Tuning a minibinder against an HK97 gp10 family phage protein

The binder covered a surface formed by a helix and the neighbouring strand of its target, an HK97 gp10 family phage protein from the TACK group. There, hydrophobic side chains lie among charged ones, beside an exposed edge of strand backbone. All structures and binding outcomes here are model predictions, and experiments might show something different.

Target sequence: MSRLTEVLKLVREILGEHEPIIEVIEHSLRDDREYLNIKMTIERKNAVIMIREYVREGNIVAYGYYFRTAGHEEWWDNRPHHREVPTYPDHEHVDGKIEPLKGRSIEEFLRHLGELLEE

Starting binder, 92 residues: DDDDDSTWSPSFRFTNGEPGTEKREFTDKDFKITADPKLDNNTITLTLKTFNKKTKKSKETIIELPGPADVKVIYEKKGKKLTGRVIIKFRK

Modelled complex:
């Protein structure tokens, strides 16, 4: 099963009630490497979600998860630019600030978004 | 000359209890594009193939997702370049 398929199943399970419109912007799978770039919109909430993962040998080597609504913006990534946080290289950007990451997986990110979208 | 921009965007509706839709194809002098849907046990498998007739290069993308869902495939030709994307909306 591709990582893309796993992510789409999680989106349906966790955010399906919000009826996201999902755009697979890019997907490549070659040998032991997979890249995915997904955009989702939830029109009722004016929400935009972006999911980017680079997978090698079944391991997520790099990721970027982005969420934006009116008045709120955050993203989680593991780029090695913020060695000062205790979750390095994993960290989050919340409203322009660098913070320790609350979770580390796409599932944790999506469930977090589900809680935010319940308001 | 066939350098005009164009868009090819087949849509597929996968509903519970219905078989998948028919394979869709586009071809011109530059490209051949195939979108081949299958539905098996509420799992949608969409196989997308492109062939560039000038460079002789092929690309294949397979997307599996749980049904029911609406899926739209969009290929845009701009000059000699072809870009593709897929839009998915889950159905109840």

At the start, binder strand 8 paired with target I22 and V24, while binder R85 formed a salt bridge with target E23. Strand 6 and the following loop ran along the target helix from L4 to R12. Every swap below was made in the binder and compared with the running best, initially this design.

The first round tried V86→I in strand 8, where the valine shared backbone hydrogen bonds with target V24. Predicted binding by this variant resembled that of the running best, so the swap was dropped. Isoleucine preserved the pairing and added side-chain contact with V24. Both residues are β-branched and suit strands, which probably made them interchangeable.

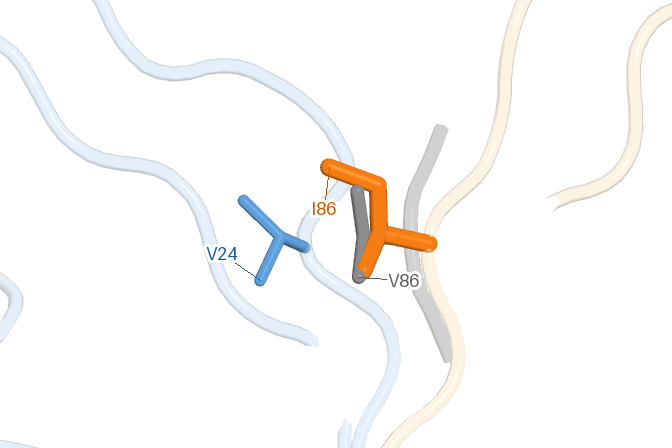
V86→I beside target V24, with the old side chain gray, the new one orange and target residues blue. In every panel, a dashed line is a polar contact in that particular model; the text goes by what most predictions agree on, which may be fewer bonds.

Next came I88→M/F90→K, also in strand 8. I88 had rested against target L8 and paired with I22, while F90 lay on target V11, R12 and I22. The model suggested that these swaps left affinity far lower than before. No reliable bound arrangement emerged. Placing a charge against a hydrophobic patch, next to a positive arginine, may have been costly, but the swaps were not tested apart.

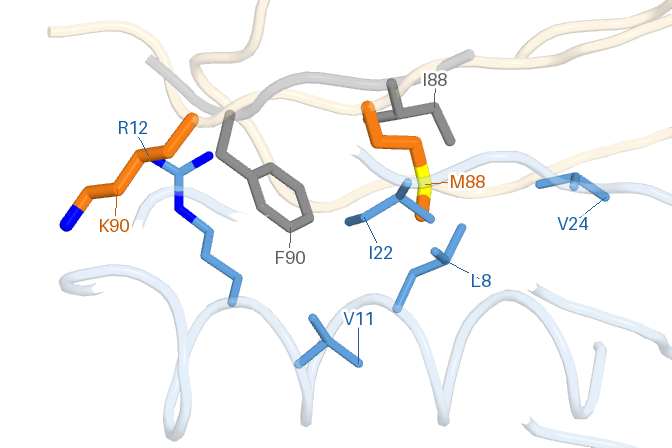
I88→M/F90→K laid onto the earlier design's pose, with target L8, V11, R12, I22 and V24.

In G84→P/I88→A, one swap replaced a strand 8 glycine that only grazed target I25, and the other shortened the isoleucine over target L8. The binder's predicted hold on the target was weaker. A88 still paired with I22 but no longer reached L8, and P84 remained peripheral. Lost hydrophobic burial or a proline straining the strand could each explain the drop.

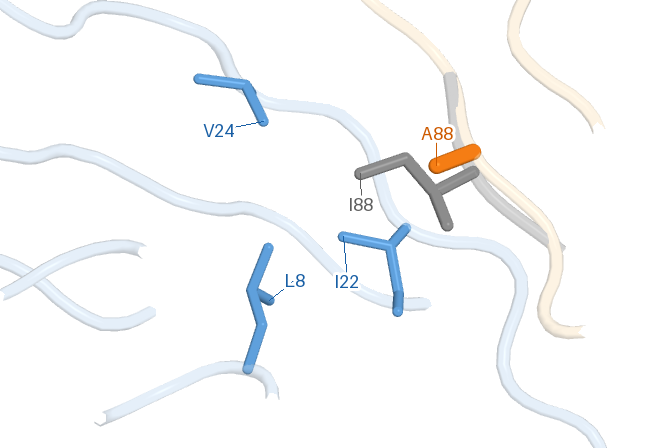
I88→A with target L8, I22 and V24.

P68→D altered the loop after strand 6, where the proline's backbone accepted a hydrogen bond from target R12. Computed affinity was greatly reduced. The aspartate formed a salt bridge with R12, but the backbones of binder residues 66, 68 and 91 lost their bonds to it. The charge pair apparently could not replace that arrangement, which the rigid proline may have helped shape.

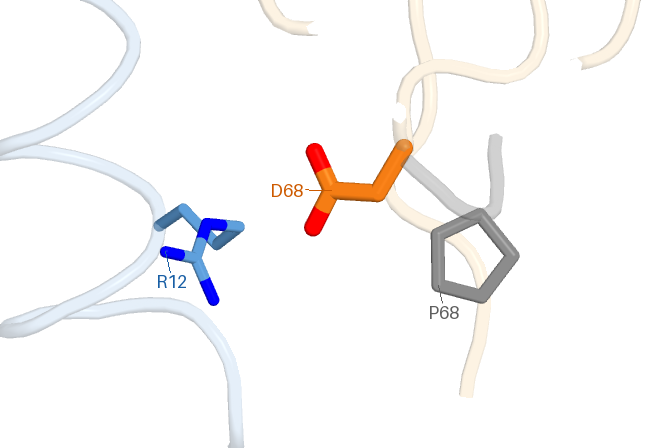
P68→D beside target R12.

The following round made I63→P, replacing the strand 6 residue that leaned on target L4. It was a neutral change for predicted binding and was not kept. Proline only brushed L4, and binder P66 traded its contacts with R12 for one with L8. Full contact with L4 therefore seemed dispensable in this setting.

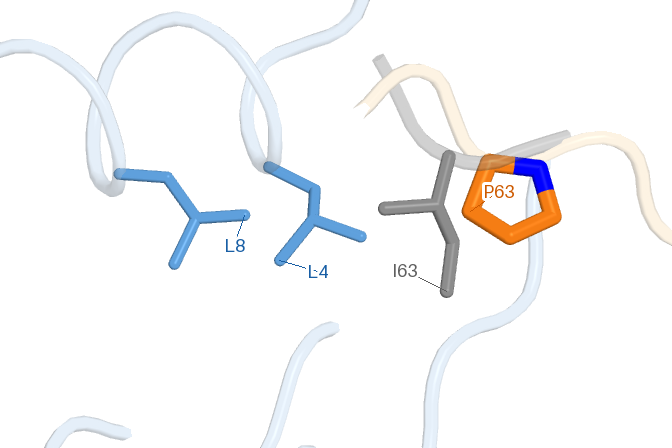
I63→P with target L4 and L8.

L65→M changed a strand 6 leucine at the fringe of target L8. The variant showed essentially unchanged binding in the model and was set aside. Methionine stayed just as marginal, while binder P66 and F90 gained contact with L8 and P66 lost its bond to R12. These small shifts may have cancelled out.

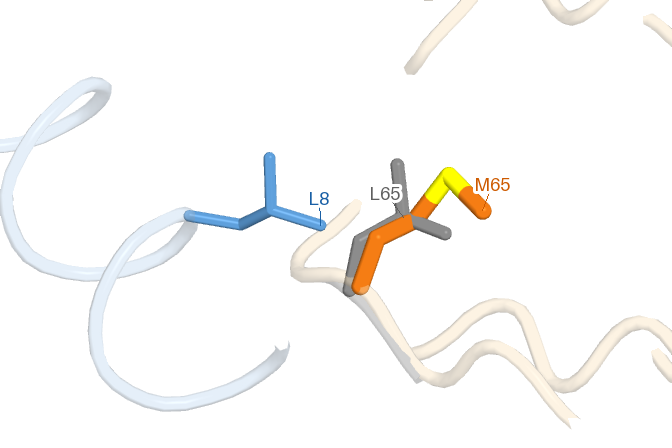
L65→M near target L8.

With K89→P, a strand 8 lysine that had scarcely met target P20 became proline. Predicted binding trailed far behind that of the running best. Binder F90 gained backbone pairing and side-chain contact with P20, but I88 came away from L8. Proline restricts the backbone and lacks an amide hydrogen, so it probably distorted the strand between those hydrophobic residues.

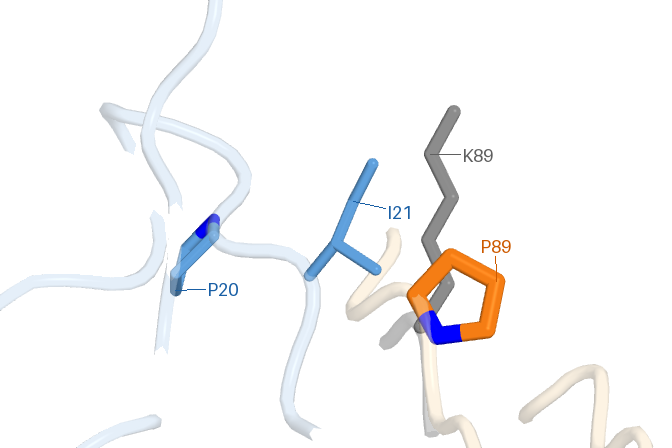
K89→P with target P20 and I21.

G67→Q added a side chain to a loop glycine lying at the edge of target R12. The model put affinity lower than before. The backbone of Q67 bonded to R12, but those of binder P66, P68 and R91 no longer did. Glycine may permit a loop shape that lets these backbone oxygens converge on the arginine.

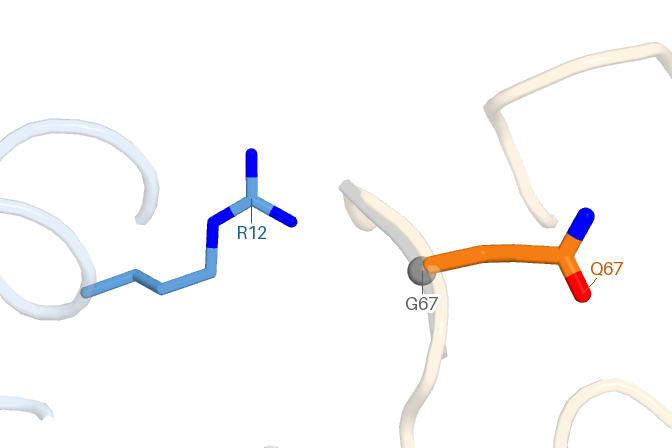
G67→Q beside target R12.

The next round combined K59→D/P66→E in strand 6. K59 had no lasting contact with the target, whereas P66 lay against target K9 and R12 and bonded to R12 through its backbone. The binder's modelled hold was stronger, and this variant became the running best. E66 kept the backbone bond and formed a salt bridge with K9. Binder G67 also bonded to R12, and K89 settled against target I21. An acid suits this positive stretch of helix, though D59, still away from the target, may have contributed through overall charge.

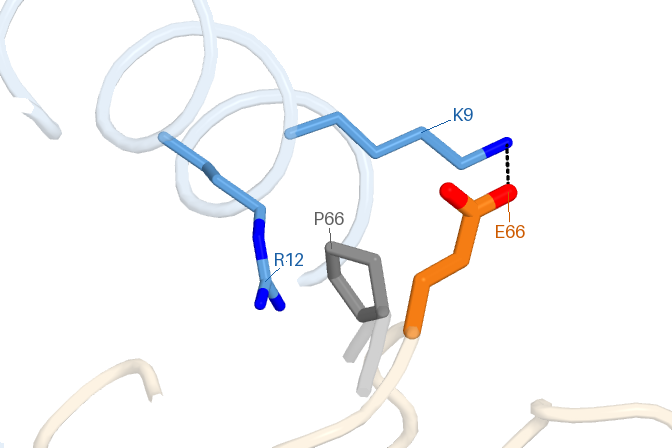
P66→E with target K9 and R12.

On that background, P68→A/F90→L replaced the loop proline bonded to target R12 and the aromatic ring covering target V11, R12 and I22. Predicted affinity was sharply reduced. A68 retained its backbone bond, but L90 did not reach V11, and binder G67, I88 and K89 lost their respective contacts with R12, L8 and I21. A looser loop, a smaller hydrophobic side chain or both could have been responsible.

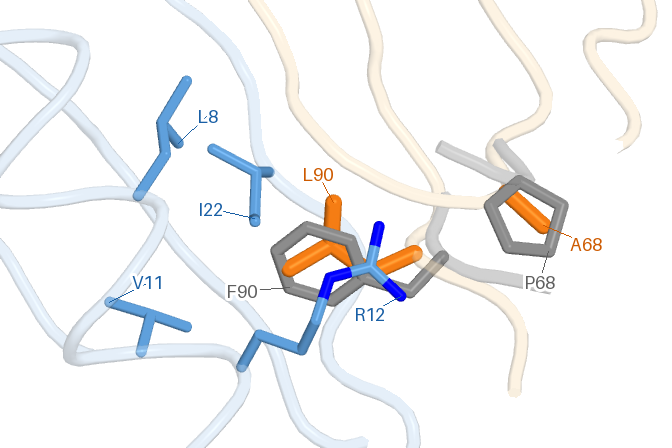
P68→A/F90→L with target L8, V11, R12 and I22.

I87→H changed a strand 8 residue that skimmed target I21, I22 and E23. It was a setback for computed binding. Histidine lay against E23, and binder K89 lost contact with I21. These changes offer no clear explanation, although a polar ring may sit less comfortably here than an aliphatic chain.

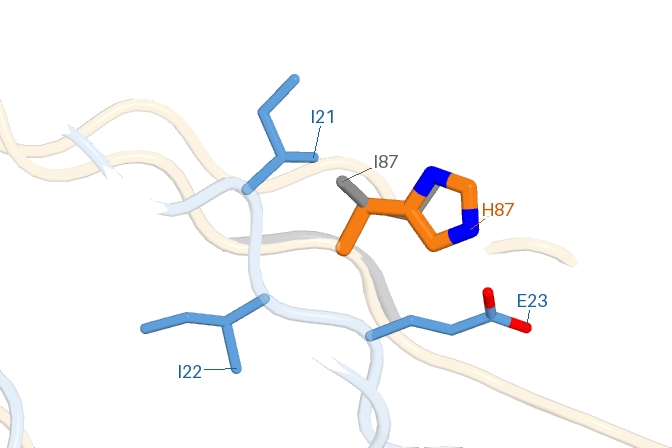
I87→H with target I21, I22 and E23.

I88→Y/F90→W enlarged both the side chain over target L8 and the one over target V11, R12 and I22. The variant showed reduced binding in the prediction. Y88 added side-chain contact with I22, W90 spread to G16 and P20, and binder E66 and K92 formed salt bridges with target R12 and E19, respectively. However, binder residues 66, 68 and 91 lost their backbone bonds to R12. The extra bulk may have displaced the arginine, at a cost the broader contact did not repay.

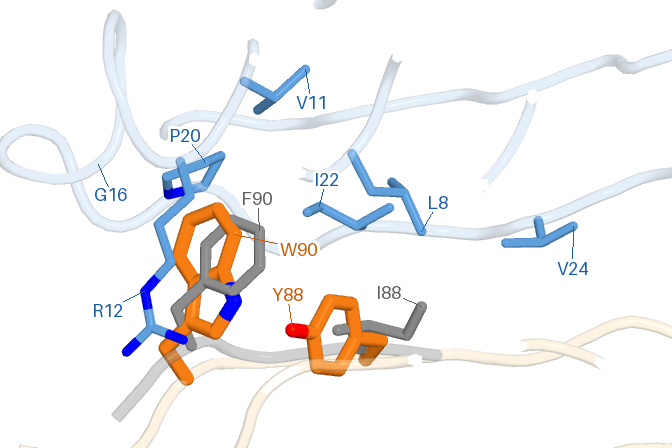
I88→Y/F90→W with target L8, V11, R12, G16, P20, I22 and V24.

P68→Y returned to the loop proline whose backbone met target R12. Modelled binding fell short of that of the running best. Tyrosine kept the bond, but neighbouring binder G67 lost its own. Taken with the aspartate and alanine variants, this suggested that proline mattered for the shape it gave the loop.

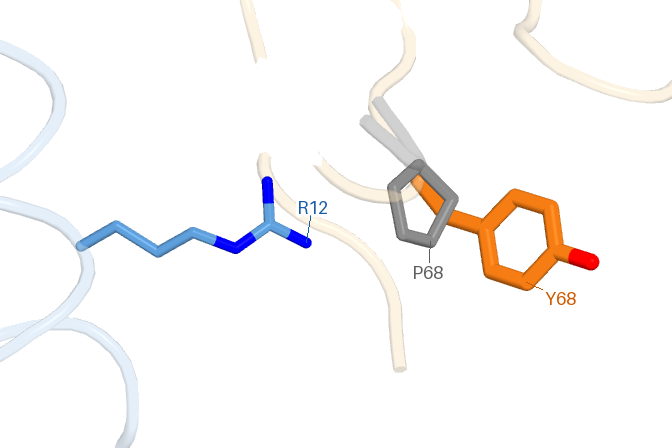
P68→Y beside target R12.

Then came I63→G/I88→M, replacing the isoleucines that met target L4 and L8. The model suggested much lower affinity than before. G63 lost touch with the target, and binder G67 lost its bond to R12, although M88 contacted L8 and I22 and kept the strand pairing. Since proline had been tolerated at 63, losing L4 seemed an incomplete explanation. Glycine may have loosened strand 6, or flexible methionine may have fitted less well than isoleucine.

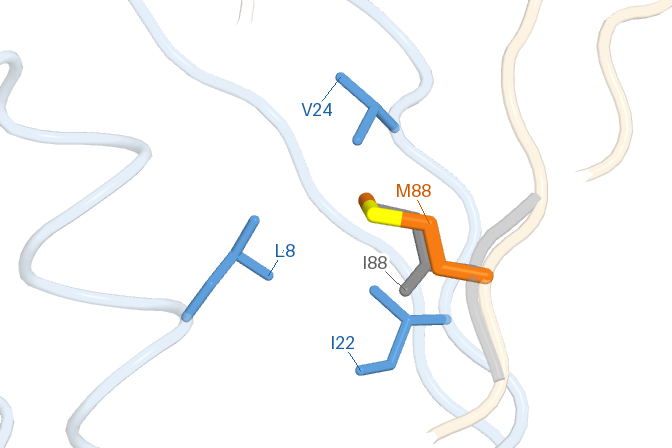
I88→M with target L8, I22 and V24.

I88→R/K89→L changed adjacent strand 8 residues, the first resting on target L8 and paired with I22, the second now against target I21. The binder's predicted hold was far weaker. The model found no dependable placement for it, so new contacts could not be read. Burying arginine against L8 would plausibly be unfavorable, though the leucine's share remained unknown.

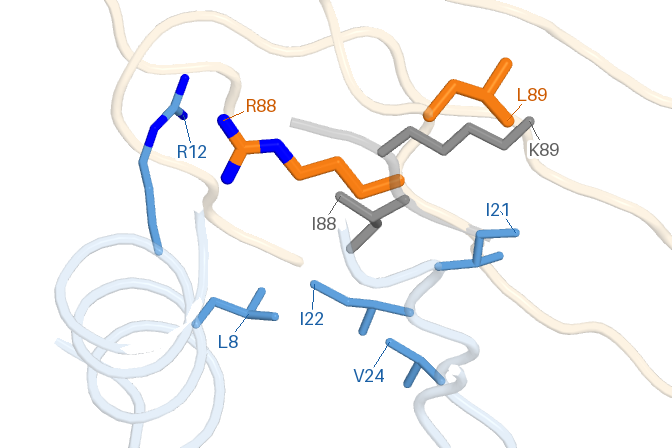
I88→R/K89→L laid onto the earlier design's pose, with target L8, R12, I21, I22 and V24.

I87→M revisited the isoleucine lightly touching target I21, I22 and E23. Computed affinity was about unchanged, and isoleucine stayed. Like histidine, methionine contacted E23 while binder K89 parted from I21, so those shifts could not explain the histidine result. Keeping a nonpolar, non-aromatic chain may have made the difference.

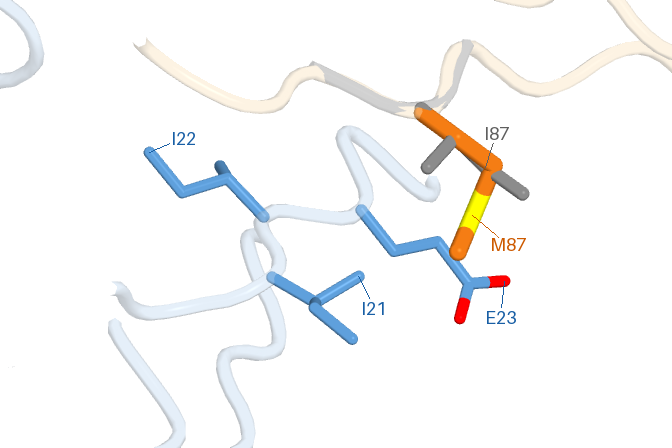
I87→M with target I21, I22 and E23.

T61→D replaced a strand 6 threonine that made only glancing contact with target H27. It was an improvement for predicted binding and joined K59→D/P66→E in the running best. Aspartate lay against H27 and hydrogen-bonded to it, while binder E64 lost some contact with target T5. A carboxylate is a good partner for a histidine ring, and the new bond probably secured this end of the interface.

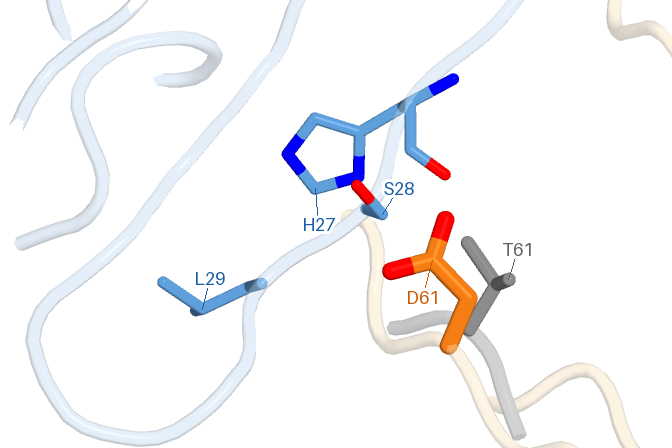
T61→D with target H27, S28 and L29.

P37→A changed a strand 4 proline that had no persistent contact with the target. The variant showed much the same predicted binding and was not adopted. Alanine also stayed clear of the target, as might be expected so far from the interface.

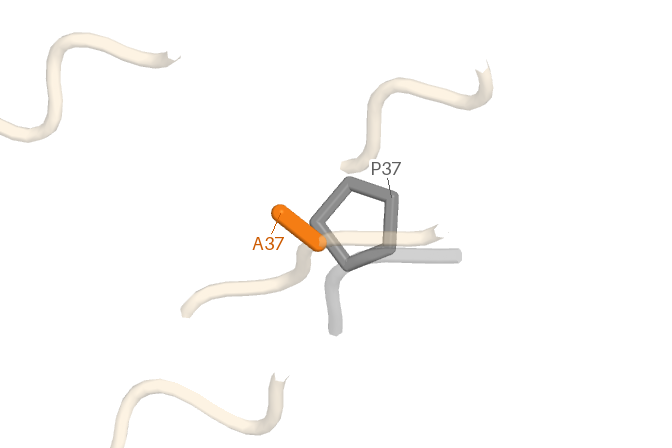
P37→A, with no target residue close enough to be drawn.

The best design overall carried K59→D/T61→D/P66→E. It was predicted to bind better than the starting design, with a confidently modelled interface.

Final binder: DDDDDSTWSPSFRFTNGEPGTEKREFTDKDFKITADPKLDNNTITLTLKTFNKKTKKSDEDIIELEGPADVKVIYEKKGKKLTGRVIIKFRK

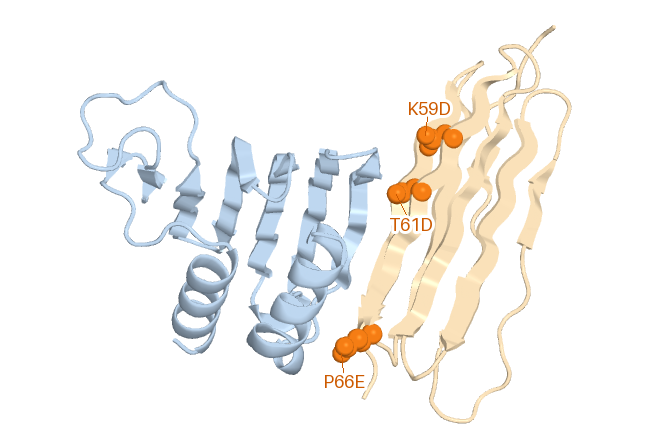
The whole final complex, with the target pale blue, the binder pale orange and side chains that differ from the start as orange spheres.

For this target, the predictions favor a binder whose strand 8 pairs with target I22 and V24, with binder R85 opposite target E23. They favor a medium hydrophobic side chain at binder 88 over target L8, and phenylalanine at 90 over V11, R12 and I22. Every variant altering I88 or F90 fared worse, although each carried two swaps. Target R12 appears best served by backbone oxygens, with binder G67 and P68 shaping the loop beside it.

The predicted gains came with acids on strand 6. Aspartate at 61 facing target H27 was the clearest case. Glutamate at 66 helped as a pair with D59, and its salt bridge to target K9 was not evident in the final model. Binder positions 63, 65, 86 and 87 each tolerated a nonpolar substitute without benefit. The predictions argue against proline at 89, histidine at 87, positive charge or extra bulk over the hydrophobic patch, and new side-chain contacts bought at the expense of the backbone bonds around R12.